Biochemist: How does a nanobody hold a surface that offers small greasy residues, alanine and proline, right beside arginines and lysines? The target is a probable chorismate pyruvate-lyase from Pseudomonadota, an enzyme type that makes 4-hydroxybenzoate from chorismate. Numbering runs straight along each chain, not by an antibody scheme.

Target sequence: MKIRSSPFPFRAAWLPKPPASGAYRHWLVDNGSLTQRLRKHCAAFSVERVRQRWARPLPDEAMLLRMRPHERALLREVSLCCDGVQVVFAHSVLPRNSLRGAWHNLGRLGAKPLGAALFAHPEVVRTPLAFRKILPRHALYARAVEHLTERPACLWARRSVFMLHNAPILVTEVFLPGVLE

Starting nanobody: QVQLQESGGGLVQAGGSLRLSCAASGRTSSIISMGWFRQAPGKEREFVAAVLWESGITYYADSVKGRFTISRDNAKNTVFLQMNSLKPEDTAVYYCAGLGEYTNTADEGKYNYWGKGTQVTVSS

Backbone model:
Amino acid sequence: MKIRSSPFPFRAAWLPKPPASGAYRHWLVDNGSLTQRLRKHCAAFSVERVRQRWARPLPDEAMLLRMRPHERALLREVSLCCDGVQVVFAHSVLPRNSLRGAWHNLGRLGAKPLGAALFAHPEVVRTPLAFRKILPRHALYARAVEHLTERPACLWARRSVFMLHNAPILVTEVFLPGVLE
Amino acid sequence: QVQLQESGGGLVQAGGSLRLSCAASGRTSSIISMGWFRQAPGKEREFVAAVLWESGITYYADSVKGRFTISRDNAKNTVFLQMNSLKPEDTAVYYCAGLGEYTNTADEGKYNYWGKGTQVTVSS
Repeated sequence: MKIRSSPFPFRAAWLPKPPASGAYRHWLVDNGSLTQRLRKHCAAFSVERVRQRWARPLPDEAMLLRMRPHERALLREVSLCCDGVQVVFAHSVLPRNSLRGAWHNLGRLGAKPLGAALFAHPEVVRTPLAFRKILPRHALYARAVEHLTERPACLWARRSVFMLHNAPILVTEVFLPGVLE
Repeated sequence: QVQLQESGGGLVQAGGSLRLSCAASGRTSSIISMGWFRQAPGKEREFVAAVLWESGITYYADSVKGRFTISRDNAKNTVFLQMNSLKPEDTAVYYCAGLGEYTNTADEGKYNYWGKGTQVTVSS
């Protein structure tokens, strides 16, 4: 008898559209620069809580980036804040070969928005946005809500791959309730 | 409401160097990135280089990589283009341009502010 459940039964597929996303939808589907939109939306936009580490990405991230299952990448996580309130948790996967190759110019990013630098590249190609509802058991949930006082029942995320000369970078953005205020 | 003024153009022998400057004045806080474009006689204007104002990250056209360096001085609202190993093919009017939004820096049509240009002539 064939086993019906996968090792990850709580994982939903990343979808081409974000069904039933309510007030989050107009943020999720906007193909423009999130940094630009947040700077216009917020009185004071900031990038905070920058964390970078060499680690294995999530299995579906590794598959999307065509990485071997145990291969490490630079994981960059930041809080995008609007007037001191977290509105987005950004989780980016930067493969070693991408940083050694076409994306080598990202070396001085520091606390500056990664997505803005990726959008700026003359030759960059971006994959279509994909969307997912993030439930509490998802690996990104705990990281996304780490500094929230109340834990939402669910969150919405979007992601895309920025490609430069076959060098991918994956950017995932988890929208927090503060973006709706 | 941003004015851009280029300087530093001129005549130079092949293999030589020039340094262009572009001073920005007015509402410079609206500038997200600064770039250089060039137009040779009878050709369309083409992207040369850009720098993001806040981060200092730079971008170059393939034709100038390794020879040209863009840099900025935020205190003086000035961007520079150091052009080394110049070739006759680099002969053009060079334009400084300012981009007021986060987008592809080679997208000429998105630039809001333009200088009047400065002539660079490279003789063989």

Structural biologist: The structures are models, and every change in binding we discuss is likewise a prediction, not a measurement. On the target, A116, A117, A120 and P122 form the apolar part, R39, K40 and K112 the basic part, and E123 sits at the edge. In the starting model, the binder's CDR2 lies over the alanines, with Y59 reaching A120, H121 and P122. Its CDR3 brings Y102 to Q36 and R39, while N104 and T105 pair backbone to backbone with F119 and A120.

Biochemist: Take S55G/I57L/Y102R/A106F. In CDR2, S55 grazes the target's R108 and K112, and I57 rests on N105. In CDR3, Y102 contacts T35, Q36, R39 and A116, with hydrogen bonds to Q36 and R39, and A106 sits against P122. Is predicted binding enhanced by this variant?

Structural biologist: No, it is predicted to be diminished, so the starting design stays the baseline. The pose shifts: R102 just grazes K40, F106 moves to G32, L57 touches N105 and R108, and N104 loses its pairing with F119. One likely factor is putting an arginine beside a basic patch, though four substitutions came together.

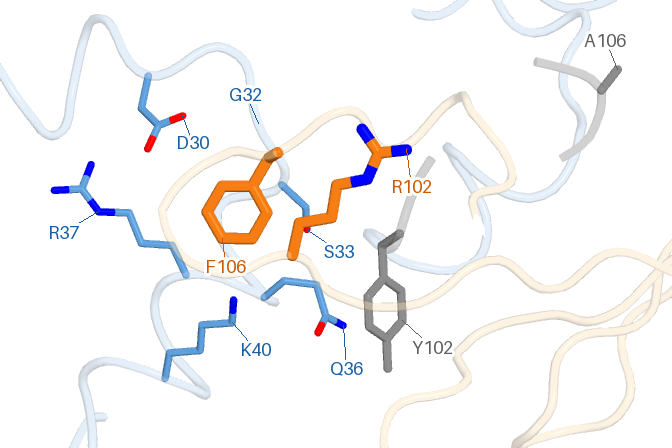
Close-up of Y102R and A106F, with the old binder laid onto the new pose: old side chains gray, new ones orange, and target residues including G32, Q36 and K40 blue. Throughout, dashed lines are the polar contacts of just the one model drawn; only those that persist from model to model count as bonds in the text.

Biochemist: Next, I32A/I57V/T103V/N112D, on the same baseline. I57 rests on N105, T103 lightly meets F119 and A120, and the binder's I32 and N112 have no steady contact. Is this variant a stronger predicted binder than the baseline?

Structural biologist: No, weaker by prediction, and the baseline is unchanged. V57 has only light contact with L109 and A117, while V103 keeps the same slight touches as T103. The shorter valine at 57 may cover less surface, but the design doesn't isolate it.

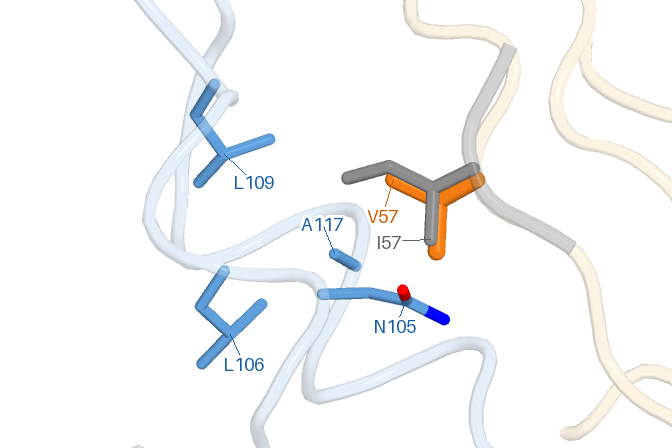
Close-up of I57V beside target residues N105, L106, L109 and A117.

Biochemist: Then E54L/T58I/Y59R, all in CDR2. E54 lies along K112, T58 makes a backbone hydrogen bond to N105, and Y59 covers A120, H121 and P122 while its side chain bonds to the backbone of A117. Does this make the binder bind better, by prediction?

Structural biologist: No, it is predicted to bind far worse, and it isn't carried forward. The model gives no reliable placement, so there are no new contacts to read. Losing a negative charge near K112 and adding a positive one at 59 both look unfavorable, but their shares can't be separated here.

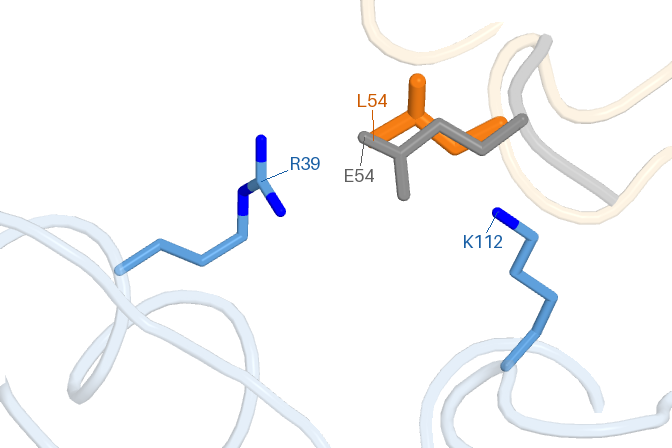
Close-up of E54L, with the variant laid onto the earlier design's pose, near target residues R39 and K112.

Biochemist: Now Y59R alone, on that baseline. Y59 has the contacts I just described. In which direction should affinity move?

Structural biologist: Downward; affinity is predicted to drop a long way, and the baseline stands. Again the binder can't be placed reliably. With only one substitution, the loss belongs to this position. The likely reason is that a charged arginine is a poor replacement for an aromatic ring over alanine and proline.

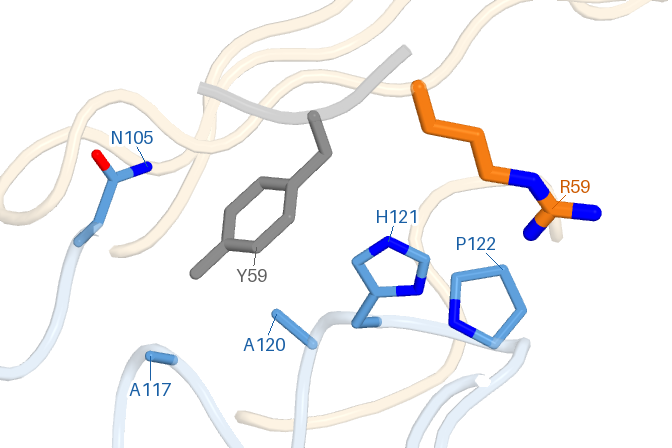
Close-up of Y59R, with target residues N105, A117, A120, H121 and P122.

Biochemist: Consider W53L/S55F/E101D/T103V. W53 has no steady contact, S55 grazes R108 and K112, E101 in CDR3 grazes Q36, and T103 grazes F119 and A120. Is this likely to hurt the interaction?

Structural biologist: No, it is predicted to help, and this design becomes the baseline. F55 now covers K112, P113 and A116, with a backbone hydrogen bond to K112. D101 gains a hydrogen bond to Q36. Some contacts go, including the T58 backbone bond to N105. A large aromatic side chain on this partly apolar surface is a plausible source of the gain, but the four substitutions aren't separated.

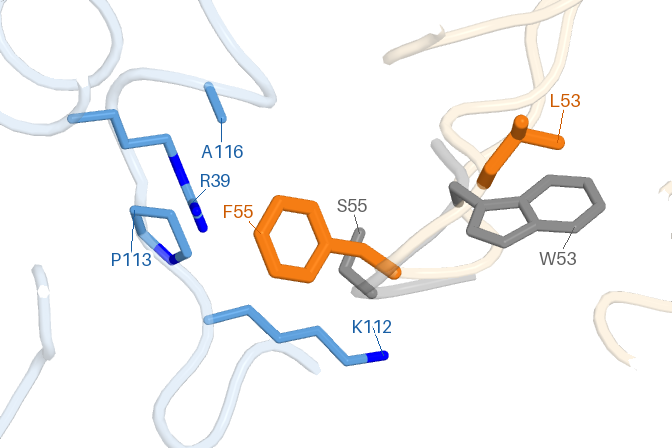
Close-up of S55F and W53L, with target residues R39, K112, P113 and A116.

Biochemist: On that new baseline, Y102W alone. Y102 now touches T35, Q36 and A116. Is predicted binding enhanced?

Structural biologist: No, it is predicted to be greatly diminished, so the substitution is dropped. W102 still meets Q36 and A116 and adds R39, but loses T35, and the neighboring G100 loses its backbone hydrogen bond to Q36. The bulkier ring may fit poorly, yet these contacts don't really explain so large a fall.

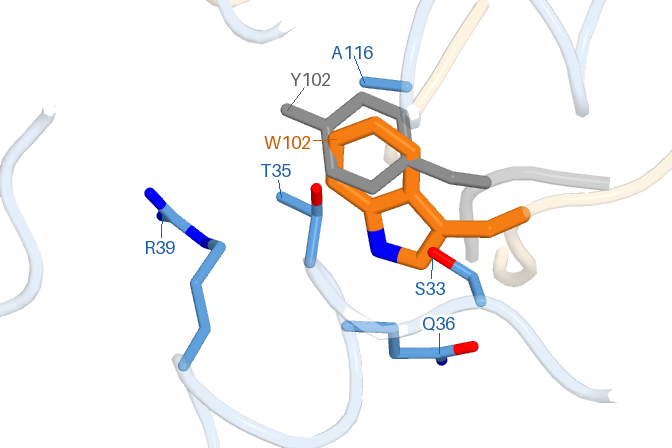
Close-up of Y102W, with target residues S33, T35, Q36, R39 and A116.

Biochemist: What about L52I/F55Y/N104D/T105Q? L52 rests on A120, and F55 covers K112, P113 and A116. N104 pairs with F119 through the backbone, bonds through its side chain to the backbone of P122, and leans on P122. T105 pairs with A120, also using its side chain. Is this a stronger predicted binder than the baseline?

Structural biologist: No, far weaker by prediction, and the baseline holds. No dependable pose emerges. N104D adds a negative charge and T105Q a longer side chain where the originals bond to the target's backbone, so either could disturb that region. The design can't say which matters.

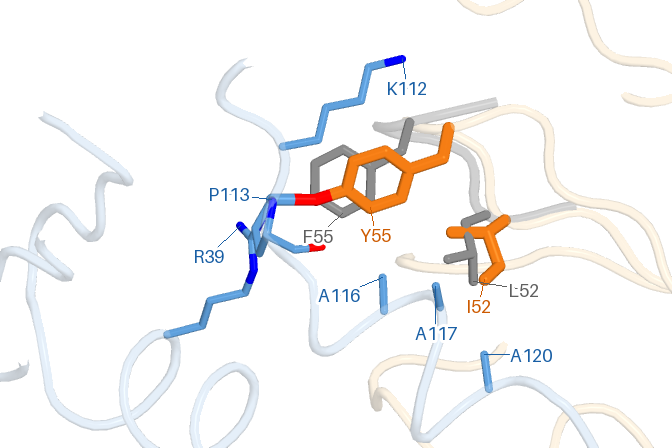
Close-up of F55Y and L52I, with target residues including K112, P113, A116 and A120.

Biochemist: And F55Q/Y102Q/N104W? Those three residues have the contacts already given: F55 at K112, P113 and A116, Y102 at T35, Q36 and A116, N104 at F119 and P122. Does predicted binding go up?

Structural biologist: No, it is predicted to be far worse, and nothing is carried forward. The pose is unreliable. Two aromatic rings give way to polar glutamines, which should suit the alanines less well, while N104W gives up a polar side chain that bonds to the backbone. The loss remains shared among the three.

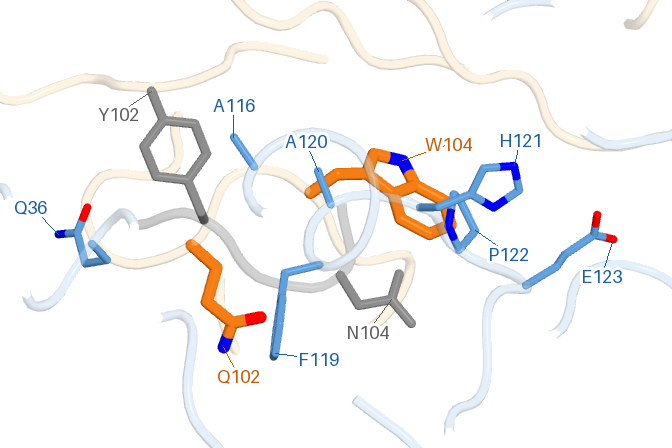
Close-up of Y102Q and N104W, with the variant laid onto the earlier design's pose, near target residues including Q36, A116, F119 and P122.

Biochemist: Try L52I/F55D/Y59S/N104L. L52 meets A120, F55 lies on K112, P113 and A116, Y59 covers A120, H121 and P122, and N104 engages F119 and P122. Which way does affinity move?

Structural biologist: Downward, by a large predicted margin, so the baseline stays. There is no trustworthy placement to interpret. Both F55D and Y59S remove aromatic surface from an apolar region, a likely problem, though their effects can't be divided.

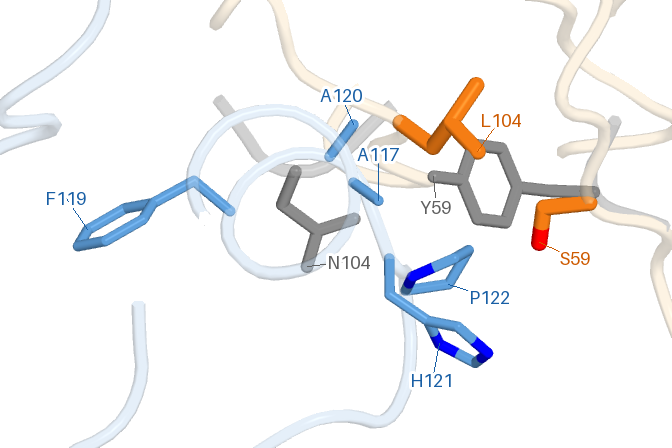
Close-up of N104L and Y59S, with the variant laid onto the earlier design's pose, near target residues A117, F119, A120, H121 and P122.

Biochemist: E54Y alone, then. In the current baseline, E54 forms a salt bridge with R39. Is the substitution likely to hurt the interaction?

Structural biologist: Yes, it is predicted to hurt it badly, and E54 is kept. Y54 finds no steady contact. Y102 moves against R39, but G100 loses its backbone hydrogen bond to Q36. The likely reason is loss of a negative charge facing a basic patch.

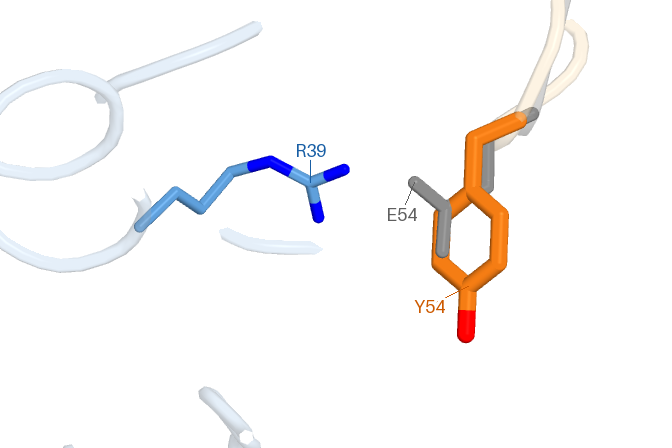
Close-up of E54Y beside target residue R39.

Biochemist: Now F55I/I57F/D101H/Y102L. F55 covers K112, P113 and A116, I57 grazes L109 and A117, D101 hydrogen-bonds to Q36, and Y102 touches T35, Q36 and A116. Is predicted binding enhanced?

Structural biologist: No, it is predicted to be strongly diminished, and the baseline is retained. I55 reaches only K112 and A117, H101 switches its hydrogen bond to K40, and L102 contacts the target's S33, Q36 and A116. F57 gains N105 and fuller contact with L109 and A117. Two lost aromatic rings may outweigh that, but the substitutions are entangled.

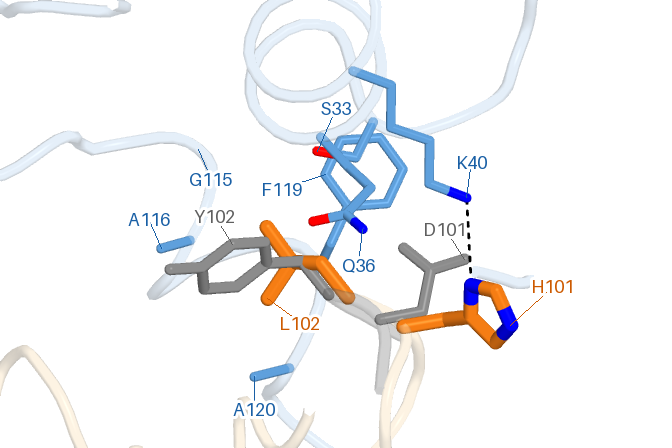
Close-up of Y102L and D101H, with target residues including S33, Q36, K40 and A116.

Biochemist: How about Y59R/D101N/Y102Q/V103Y? Y59 covers A120, H121 and P122, D101 bonds to Q36, Y102 meets T35, Q36 and A116, and V103 grazes F119 and A120. Is this variant a stronger predicted binder?

Structural biologist: No, much weaker by prediction, so it is set aside. The pose can't be trusted. Y59R was enough for a large predicted loss on the earlier baseline, so the same clash of charge with apolar surface probably contributes. The other three remain unresolved.

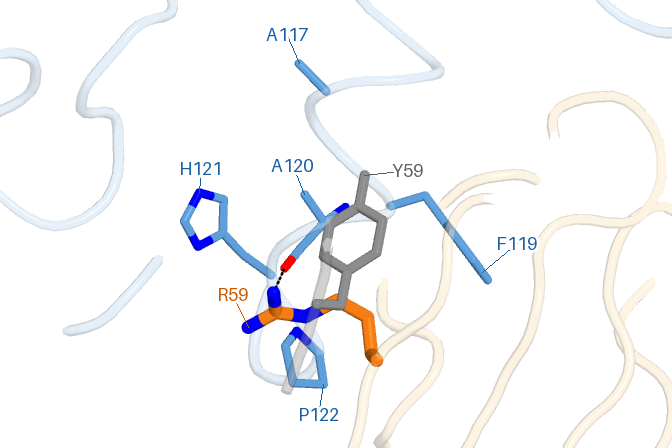
Close-up of Y59R, with target residues A117, F119, A120, H121 and P122.

Biochemist: L52T/F55L/Y102F keeps things less polar at 55 and 102. L52 rests on A120, F55 on K112, P113 and A116, and Y102 on T35, Q36 and A116. Does it bind better, by prediction?

Structural biologist: No, it is predicted to bind far worse, and the baseline stands. Once more there is no reliable pose. L52T trades greasy surface for a polar group, F55L loses a ring, and Y102F loses a hydroxyl. Any of these could matter, and nothing here separates them.

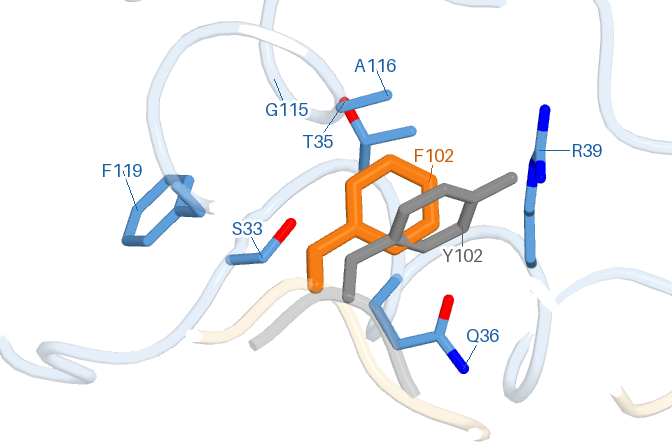
Close-up of Y102F, with target residues including T35, Q36, R39 and A116.

Biochemist: L53W/F55D/D101E, then. L53 has no steady contact, F55 covers K112, P113 and A116, and D101 bonds to Q36. In which direction does affinity shift?

Structural biologist: Downward, and by a lot in the prediction; the baseline is unchanged. D55 forms a salt bridge with R39 and keeps the backbone bond to K112, and Y102 gains hydrogen bonds to Q36 and R39. But E101 only grazes Q36, and W53 still has no steady contact. New polar contacts evidently don't rescue this combination, perhaps because the ring at 55 is gone.

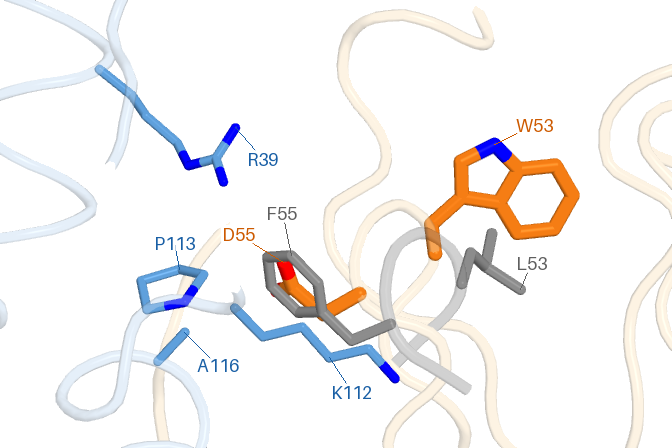
Close-up of F55D and L53W, with target residues R39, K112, P113 and A116.

Biochemist: I57F by itself. I57 only grazes L109 and A117. Is it likely to hurt the interaction?

Structural biologist: No, it is predicted to help, and F57 joins the baseline. It lies against N105, L109 and A117, and F55 now also reaches L109 and A117. In exchange, E54 leaves R39 for K112, and both the F55 backbone bond to K112 and the Y59 bond to A117 disappear. The larger aromatic side chain probably covers more apolar surface.

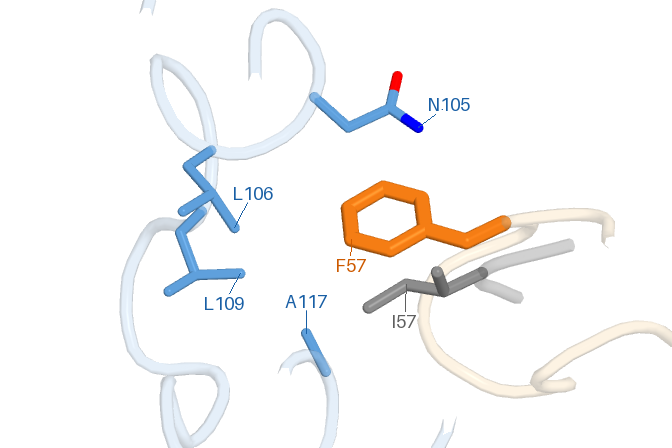
Close-up of I57F, with target residues N105, L106, L109 and A117.

Biochemist: On that baseline, I32A/S33A/G100V. The binder's I32 and G100 graze R39, and its S33 has no steady contact. Is predicted binding enhanced?

Structural biologist: Yes, it is predicted to be enhanced, and all three are carried forward. Yet none of the new residues makes steady contact, while E54 loses K112 and Y102 loses T35. The contacts don't explain the gain, and it can't be assigned to any one substitution.

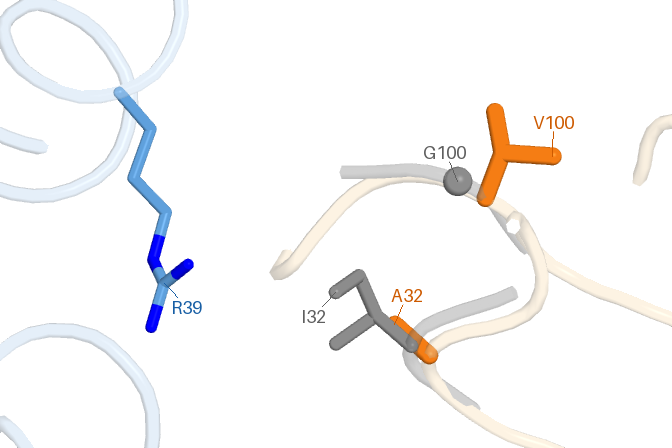
Close-up of G100V and I32A beside target residue R39.

Biochemist: So which design is best overall?

Structural biologist: This one, predicted to bind far better than the start. It carries I32A/S33A/W53L/S55F/I57F/G100V/E101D/T103V.

Best design: QVQLQESGGGLVQAGGSLRLSCAASGRTSSIAAMGWFRQAPGKEREFVAAVLLEFGFTYYADSVKGRFTISRDNAKNTVFLQMNSLKPEDTAVYYCAGLVDYVNTADEGKYNYWGKGTQVTVSS

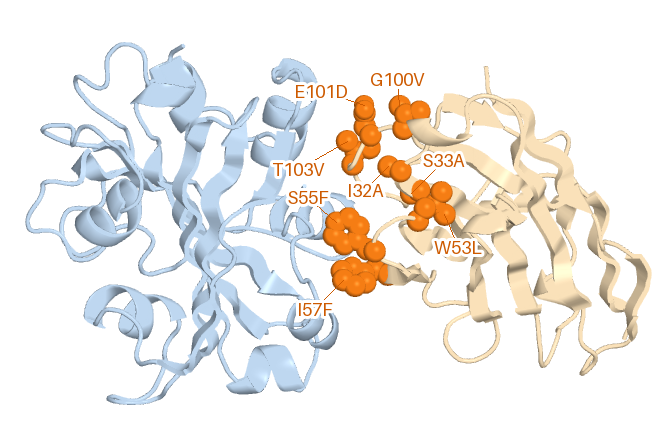
The whole final complex, target pale blue and binder pale orange, with the side chains that differ from the start as orange spheres.

Biochemist: What, then, does this target want from a binder?

Structural biologist: The predictions favor aromatic side chains in CDR2 over the apolar surface. Phenylalanine at 57 has the clearest support, since it helps alone, against N105, L109 and A117. Phenylalanine at 55 is favored too, over L109, K112, P113, A116 and A117, but it arrived in a group, and every replacement was tested in a group. Tyrosine at 59 should stay over A120, H121 and P122; arginine there is costly even alone.

Biochemist: And the polar and charged positions?

Structural biologist: Keep E54. Tyrosine there is costly alone, although the final model shows no steady E54 contact, so its role may be general charge balance near the basic patch. In CDR3, aspartate at 101 suits Q36 and K40, and tyrosine at 102 suits Q36, R39 and A116. Tryptophan at 102 is costly alone; the other replacements there, including arginine, fell only in combinations. N104 and T105 are best left to pair with F119 and A120, and L52 to rest on A120, though those positions were tested only in groups.

Biochemist: What should a designer avoid?

Structural biologist: The predictions argue against positive charge at 59, loss of the negative charge at 54, and exchanging several contact residues at once. At the edge, K65 forms a salt bridge with E123 while D62 sits close to that same negative charge. Neither was varied, so that corner remains an open question.